# Fitting a nanobody to the helix and strand of HypA

A protein surface where a helix lies beside a β-strand poses a mixed chemical problem. Backbone groups need hydrogen-bond partners, greasy side chains need cover, and the charges scattered among them need either water or a counterpart. The target here was such a site on HypA, a bacterial hydrogenase maturation factor, and the binder was a nanobody. Every structure and binding effect described below came from prediction, and none was measured.

Target sequence: MHELGIVVHITKTLKGIAEENQLKEIASVSLELGEVSGIIPEILTDCWNYYRKKFPLIEEAELKFETLPAVTYCEDCDKTYPTVQYGKQCPNCGSGHTYLIAGNECNIKEIEAC

Starting nanobody: QVQLVETGGGLVQAGGSLRLSCAASGNTSGIFEMGWYRQAPGKQRELVAAITVEGITEYADSVQGRFTISRDNAKNAVYLQMNSLTPEDTAVYFCNADQRLYRFGGVTIRYWGQGTQVTVSS

The predicted pose of the binder on its target:
């Protein structure tokens, strides 16, 4: 399951942070999710709530989300535009020579430590 | 780990003043902002005031002009001078510090103190 793999990776990162900073418990974890990342917050939260119970560090941790907008760059007119509204066709010049520059993120932004 | 110790809370009559203090200790490298939040019974915790290491301040609208946040660089400490207090300022006041973890791509750790009670009587 894609979301479980994300939860495992997040947990590994949190363990590294806790080891280096001598943290015993984390109260919350805030993620930045790109709006076109394909990650479903409800499913990720279900996986998190199952997985977190296995580790004292994150047993009580709340998972929080911030959605990041998707932005696409047009190679032909050197402008950016909102991806969800226009897709692969540039609204300024009609070009299909475009690519995503933001909106595929899944990052830990912030944690709260006790 | 960063530890935060608040002092200065107590009981004061309306119109009075209090000064809160908070000192950060432990591994304080990378702390870029400190501040005060408060939580009244039945309410959500809200920002009161914050100050960056560069000295940029932010205040909640409800305390603007009455409260002043300041910092002591040498001690990693922040202070909240609270003037013209009203019963609506009654709450537990929490010190907060935000630490940037450069080794982990800029992840922020938020630390909280245990809180100090401020009670403003009419």
């Amino acid at each position: 399951m894609h979301e479980l793999g994300i939860v495992v990776h997040i947990t590994k990162t949190l363990k590294g942070i806790a080891e280096e900073n001598q943290l015993k418990e984390i109260a919350s974890v805030s993620l930045e999710l790109g709006e076109v990342s394909g990650i479903i917050p409800e499913i990720l939260t279900d996986c998190w709530n199952y997985y977190r119970k296995k580790f004292p560090l994150i047993e009580e941790a709340e998972l929080k989300f911030e959605t990041l907008p998707a932005v696409t760059y047009c190679e032909d007119c050197d402008k950016t535009y909102p991806t969800v509204q226009y897709g692969k066709q540039c609204p300024n010049c009609g070009s299909g020579h475009t690519y995503l520059i933001a909106g595929n993120e899944c990052n830990i932004k912030e944690i709260e430590a006790c | 780990q960063v530890q935060l110790v608040e002092t200065g809370g107590g009981l004061v009559q309306a119109g009075g003043s209090l000064r809160l203090s908070c000192a950060a200790s432990g591994n304080t490298s990378g702390i870029f902002e400190m501040g005060w939040y408060r939580q009244a019974p039945g309410k959500q915790r809200e920002l009161v005031a914050a100050i960056t290491v560069e000295g940029i301040t932010e205040y909640a609208d409800s305390v603007q002009g009455r409260f002043t946040i300041s910092r002591d660089n040498a001690k990693n400490a922040v202070y909240l001078q609270m003037n013209s207090l009203t019963p609506e300022d009654t709450a537990v006041y929490f010190c907060n510090a935000d630490q940037r973890l450069y080794r982990f791509g800029g992840v922020t750790i938020r630390y909280w103190g245990q809180g100090t009670q401020v009670t403003v009587s009419s």

Residues are numbered sequentially along each chain, not by an antibody scheme. In the starting model, the binder's CDR3 loop lay against the target's helix from Gly16 to Asn21 and ran alongside its strand from Ile108 to Ala113. A script chose the swaps, making each mutant from the best design so far, called the reference.

## The helix face and the CDR3 turn

The first mutant changed binder leucine 101 to phenylalanine, where the leucine had rested on the target's Ile17 and Asn21. Against the reference, predicted binding was equivalent. The ring also reached target Glu20, and binder Val107 picked up target Ile111, but the extra contact apparently bought little.

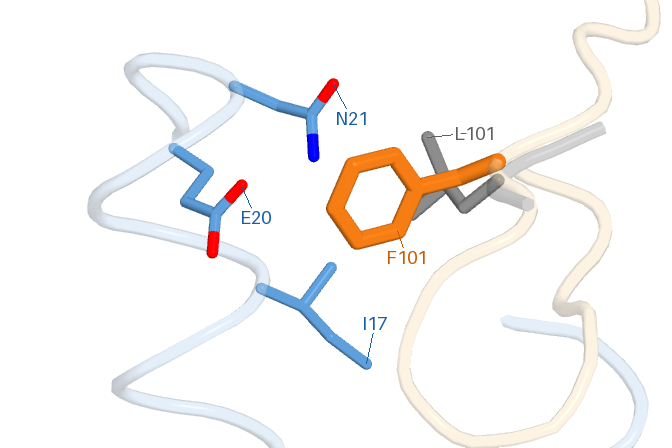
Leucine 101 to phenylalanine beside target Ile17, Glu20 and Asn21, with the old side chain gray, the new one orange and target residues blue. In every panel, a dashed line is a polar contact in that particular model; the text counts only contacts that most of the models share.

Binder Gly106 only grazed the target's Lys109. Bearing glycine 106 to glutamate, the binder was predicted to hold the target with about the same strength. The glutamate formed no salt bridge with that lysine, and binder Arg103 stopped packing against target Glu20. Opposite charges need not pair just because they are neighbors.

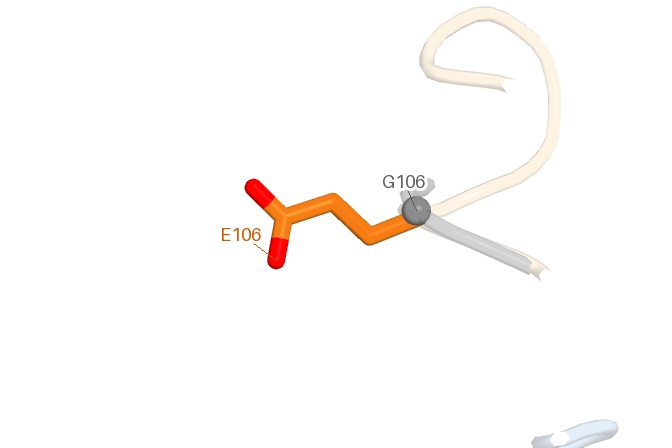
Glycine 106 to glutamate, with no target residue near enough to be drawn.

Next came binder leucine 101 to tyrosine, again replacing the side chain on target Ile17 and Asn21. The prediction was tighter binding, and this mutant became the reference. Tyrosine covered the same residues as phenylalanine had and added a hydrogen bond to target Glu20, so its hydroxyl was the likely advantage. Binder Phe104 meanwhile traded target Gly16 and Glu20 for Thr13.

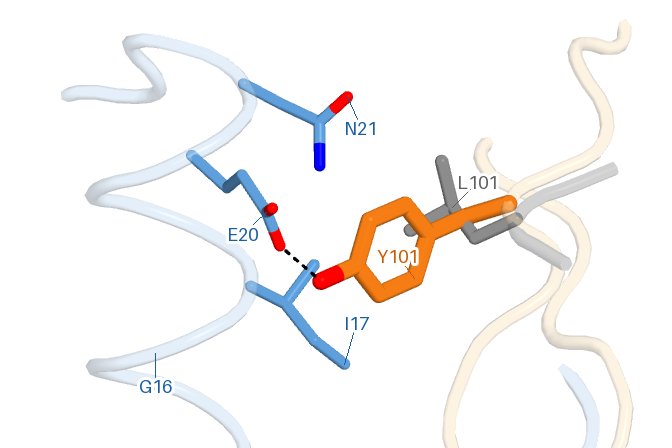
Leucine 101 to tyrosine, with target Gly16, Ile17, Glu20 and Asn21.

## The paired strands and their neighbors

One mutant combined binder isoleucine 56 to arginine, threonine 108 to valine and arginine 110 to lysine. Ile56, in CDR2, had no steady contact. Thr108 paired its backbone with target Lys109 and Ile111 and leaned on Glu110, while Arg110 paired with target Ile111 and Ala113 and lay against Glu110 and Glu112. The modeled complex suggested essentially no change in binding. All these contacts persisted, as suits a pairing made through the backbone.

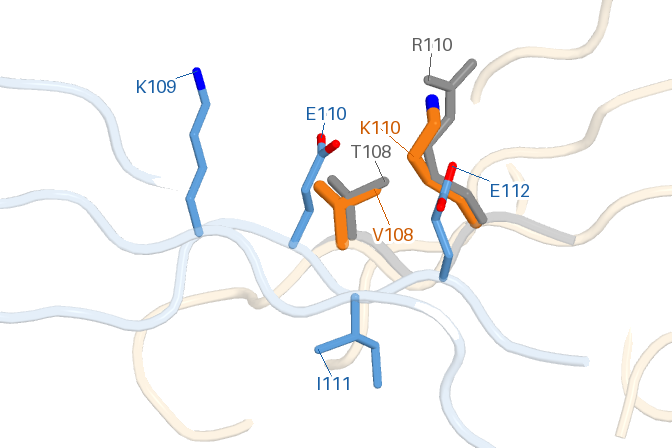
Arginine 110 to lysine and threonine 108 to valine, opposite target Lys109, Glu110, Ile111 and Glu112.

Binder threonine 108 to valine was then tried alone, at the same spot beside target Glu110. This mutant was predicted to underperform the reference, although its contacts were unchanged. Valine has threonine's shape without the hydroxyl, which may matter beside a charged surface. The other two swaps in the preceding mutant had presumably offset this cost.

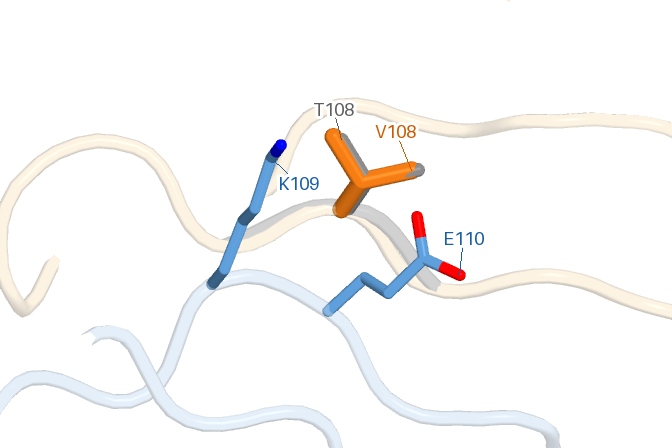
Threonine 108 to valine, with target Lys109 and Glu110.

Back at the helix, binder phenylalanine 104 to isoleucine replaced a ring that spanned target Thr13 and Ile17. Compared with the reference, computed binding was weaker. Isoleucine kept Ile17 but lost Thr13, suggesting that a broad ring covers this stretch better than a short, branched chain.

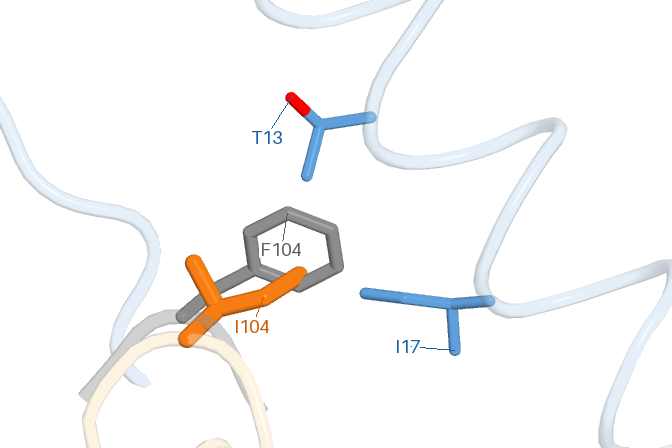
Phenylalanine 104 to isoleucine, with target Thr13 and Ile17.

With threonine 108 to methionine, again at the residue paired with target Lys109 and Ile111, the binder was predicted to bind far less strongly. The model found no reliable placement for it, so there were no contacts to interpret. Methionine lacks both threonine's hydroxyl and its strand-favoring branch, either of which may have mattered.

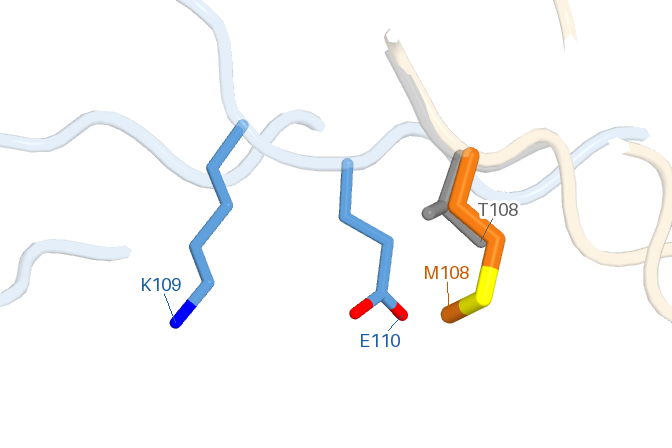
Threonine 108 to methionine, with target Lys109 and Glu110.

Another mutant joined binder isoleucine 56 to arginine, phenylalanine 104 to tyrosine and arginine 110 to lysine. Ile56 was away from the interface, Phe104 lay on target Thr13 and Ile17, and Arg110 ran along the strand by target Glu110 and Glu112. Together the swaps were expected to tighten binding, and all three entered the reference. The contacts stayed the same, leaving the gain unexplained, and no single swap could claim it.

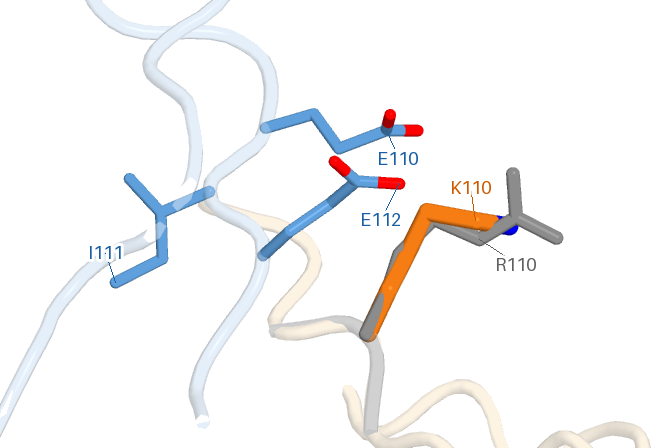
Arginine 110 to lysine, with target Glu110, Ile111 and Glu112.

Binder tyrosine 101 to isoleucine, arginine 103 to methionine and threonine 108 to glutamine came together. Tyr101 had touched target Ile17 and Asn21 and hydrogen-bonded to Glu20, Arg103 had a salt bridge to that glutamate, and Thr108 was paired with the strand. The model indicated looser binding. Both polar links to Glu20 vanished, which may have outweighed a new hydrogen bond from Gln108 to target Glu110. Binder Val107 also shifted from target Ile108 to Ile17.

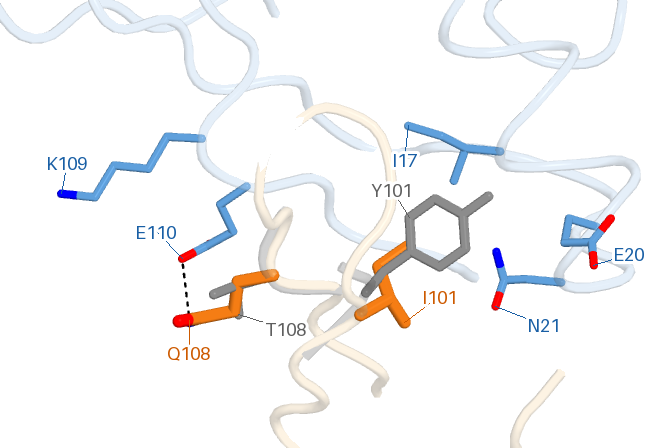
Threonine 108 to glutamine and tyrosine 101 to isoleucine, with target Ile17, Glu20, Asn21, Lys109 and Glu110.

## Where helix meets strand

Binder tyrosine 101 to threonine then replaced the same ring on target Ile17, Glu20 and Asn21. This mutant was predicted to outbind the reference and took its place. Threonine hardly reached the helix, but binder Val107 and Ile109 now met target Ile17, and Tyr104 met Gly16. A small polar residue may have let its neighbors settle closer, repaying the lost hydrogen bond.

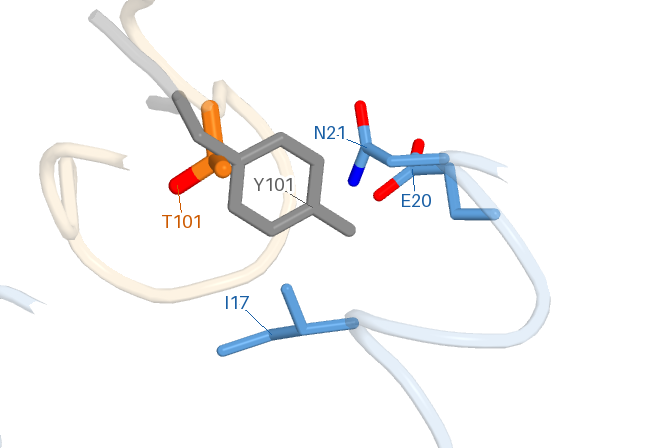
Tyrosine 101 to threonine, with target Ile17, Glu20 and Asn21.

In this reference, binder Thr108 held only its backbone bonds to target Lys109 and Ile111. For threonine 108 to tyrosine, the predicted verdict was weaker binding. Yet the pairing survived, the ring lay on target Glu110, and the backbones of binder Tyr102 and Arg103 gained hydrogen bonds to target Glu20. The contacts did not explain the loss, though threonine may be unusual here in being compact, polar and suited to a strand all at once.

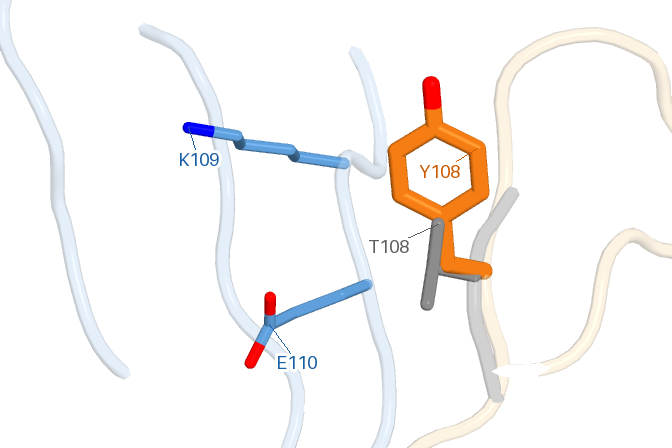
Threonine 108 to tyrosine, with target Lys109 and Glu110.

Binder Ile109 nestled among target Ile17, Asn21, Leu23 and Ile111. Carrying isoleucine 109 to proline, the binder was predicted to bind much more weakly, and no dependable complex emerged. Proline probably both distorted the binder's strand and left this largely greasy hollow underfilled.

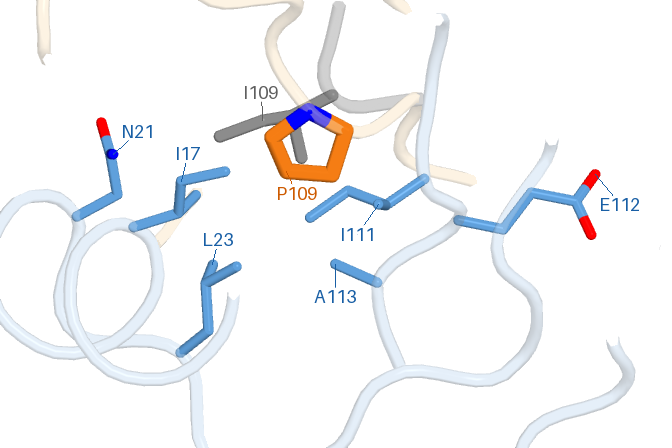
Isoleucine 109 to proline, overlaid on the earlier design's pose, with target Ile17, Asn21, Leu23, Ile111, Glu112 and Ala113.

Nearby, binder Val107 touched target Ile17, Ile108 and Glu110. Introducing valine 107 to glycine was expected to weaken binding greatly. Glycine merely brushed target Lys109. Removing the side chain took away hydrophobic cover between helix and strand, and probably made the loop floppier too.

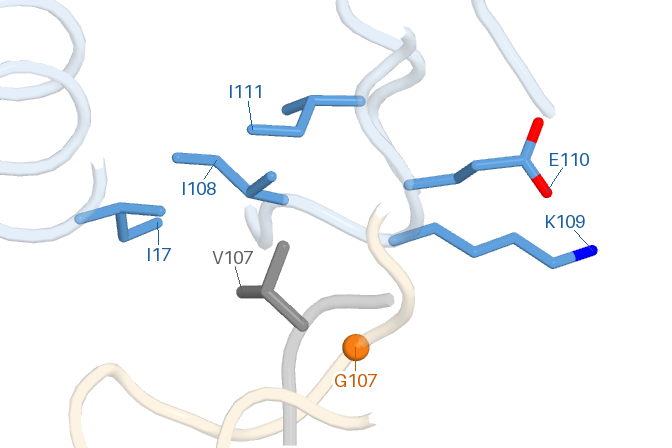
Valine 107 to glycine, with target Ile17, Ile108, Lys109, Glu110 and Ile111.

Binder arginine 103 to leucine, valine 107 to leucine and isoleucine 109 to threonine altered the salt bridge to target Glu20 and both side chains converging on target Ile17. Modeling pointed to much looser binding, with no trustworthy docking position. Lost charge, altered shape and a hydroxyl in a greasy spot could each have contributed.

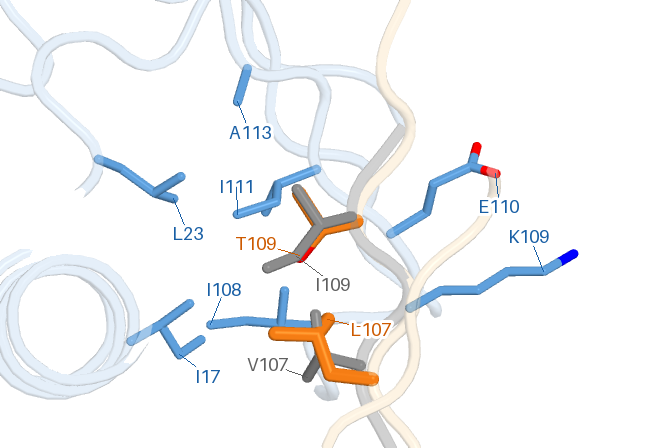
Valine 107 to leucine and isoleucine 109 to threonine, with target Ile17, Leu23, Ile108, Lys109, Glu110, Ile111 and Ala113.

A further mutant combined binder arginine 103 to lysine, threonine 108 to valine and isoleucine 109 to leucine, at the Glu20 salt bridge, the strand pairing and the hollow beside target Leu23. It fell short of the reference in predicted binding. Lys103 touched target Glu20 without a salt bridge, and Leu109 lost target Ile17 and Leu23. Val108 kept the pairing but had been costly on its own earlier, so the blame could not be assigned.

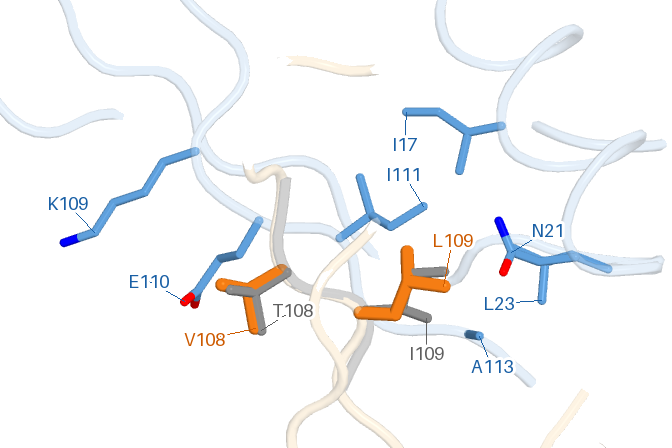
Isoleucine 109 to leucine and threonine 108 to valine, with target Ile17, Asn21, Leu23, Lys109, Glu110, Ile111 and Ala113.

## Around Glu20 and along CDR3

Binder threonine 101 to isoleucine changed a residue that only skimmed target Ile17 and Asn21. Relative to the reference, predicted binding was weaker. Ile101 settled on target Ile17, while binder Ile109 lost that residue and Tyr104 lost target Gly16, despite gaining a hydrogen bond to Glu20. The larger nonpolar side chain seemed to compete with its neighbors.

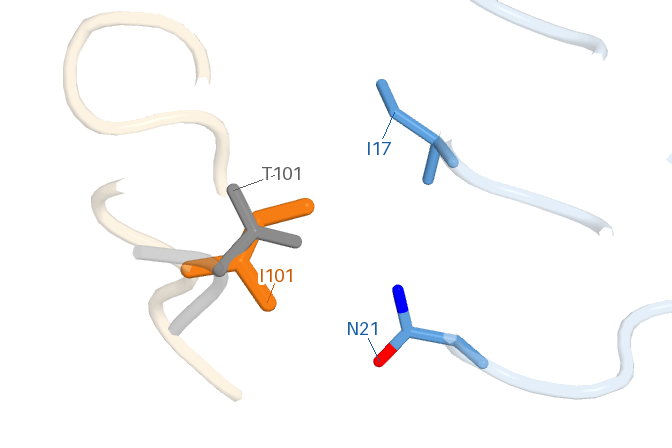
Threonine 101 to isoleucine, with target Ile17 and Asn21.

With arginine 103 to histidine in place of its salt bridge to target Glu20, the binder was predicted to bind about as strongly as before. Histidine lay against the glutamate and hydrogen-bonded to it, so a full positive charge appeared dispensable here.

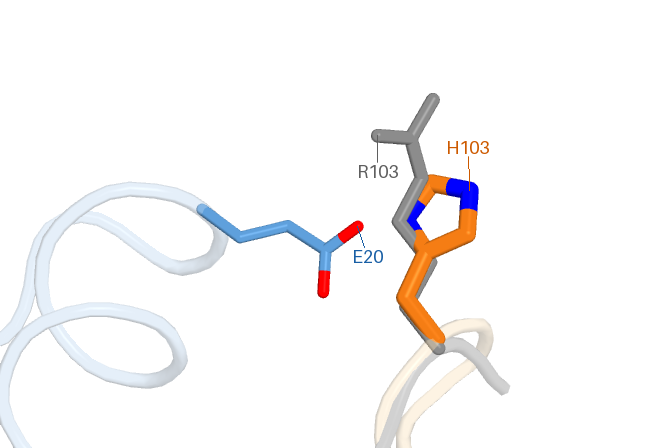
Arginine 103 to histidine, with target Glu20.

Binder arginine 103 to lysine was also combined with tyrosine 104 to phenylalanine and tyrosine 111 to histidine. Arg103 bridged to target Glu20, Tyr104 lay along the helix and hydrogen-bonded to the backbone of target Gly16, and Tyr111 covered target Leu23 and Ala113. The set was expected to weaken binding. Lysine kept the salt bridge this time, but Phe104 lacked the Gly16 bond and His111 scarcely reached its partners. Either loss might have been responsible.

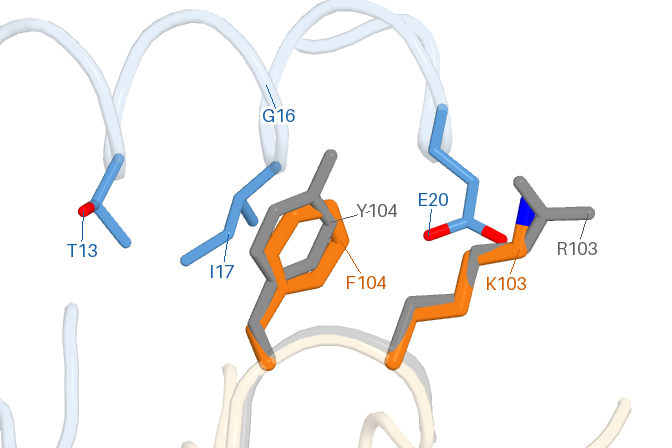
Tyrosine 104 to phenylalanine and arginine 103 to lysine, with target Thr13, Gly16, Ile17 and Glu20.

Binder threonine 101 to alanine, valine 107 to glycine and lysine 110 to serine trimmed the residue skimming the helix, the one lying on target Ile17 and Ile108, and the one beside target Glu110 and Glu112. The modeled complex suggested much looser binding. Ser110 kept its contacts, Ala101 had no steady ones, and binder Asp98 came near the like-charged target Glu110. Gly107 again lost the valine's packing, and that swap alone had been enough for a large drop.

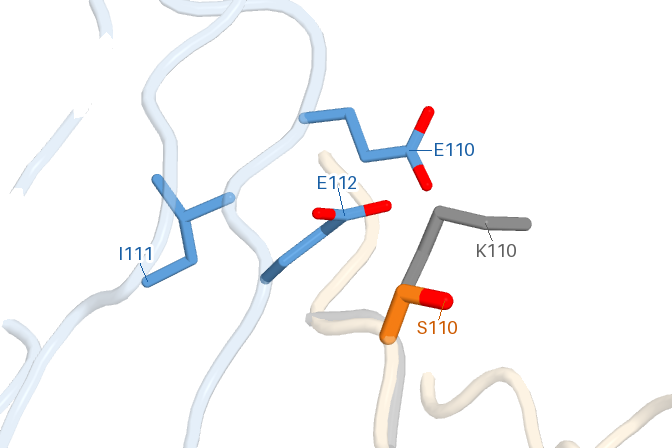
Lysine 110 to serine, with target Glu110, Ile111 and Glu112.

## What this site wants

The best design carried isoleucine 56 to arginine, leucine 101 to threonine, phenylalanine 104 to tyrosine and arginine 110 to lysine. It was predicted to bind far better than the starting nanobody, with a confidently modeled interface.

Final nanobody: QVQLVETGGGLVQAGGSLRLSCAASGNTSGIFEMGWYRQAPGKQRELVAAITVEGRTEYADSVQGRFTISRDNAKNAVYLQMNSLTPEDTAVYFCNADQRTYRYGGVTIKYWGQGTQVTVSS

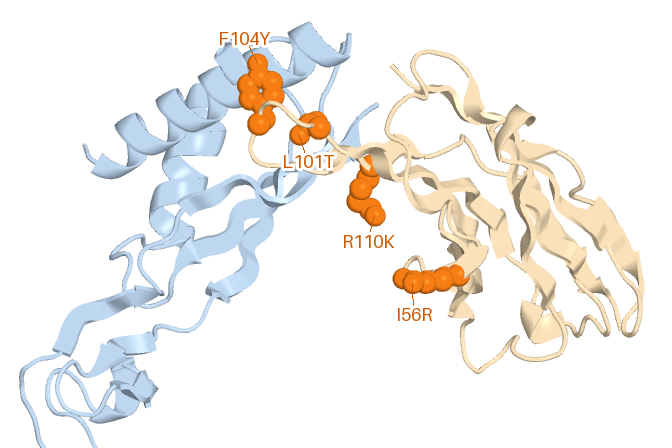
The final complex, with the target pale blue, the binder pale orange and side chains that differ from the start as orange spheres.

The predictions favored a binder that paired its backbone at positions 108 and 110 with target Lys109, Ile111 and Ala113, while branched hydrophobic residues, Val107 and Ile109, covered target Ile17 and its surroundings. Threonine was preferred at binder position 108, and lysine sat comfortably at 110 beside the target's glutamates. Binder Tyr111 covered target Leu23 and Ala113. The framework's Gln1 bonded to target Asn21, Lys24 and Cys114, and its Trp112 to target Glu112, though neither was varied.

On the helix, the predictions favored an aromatic ring at binder position 104, arginine or histidine at 103 to engage target Glu20, and a small polar threonine at 101 that left room for its neighbors. They argued against glycine at 107, proline at 109, isoleucine at 101 or 104, and giving up Thr108 for a greasier or bulkier side chain, even one that touched more of the target.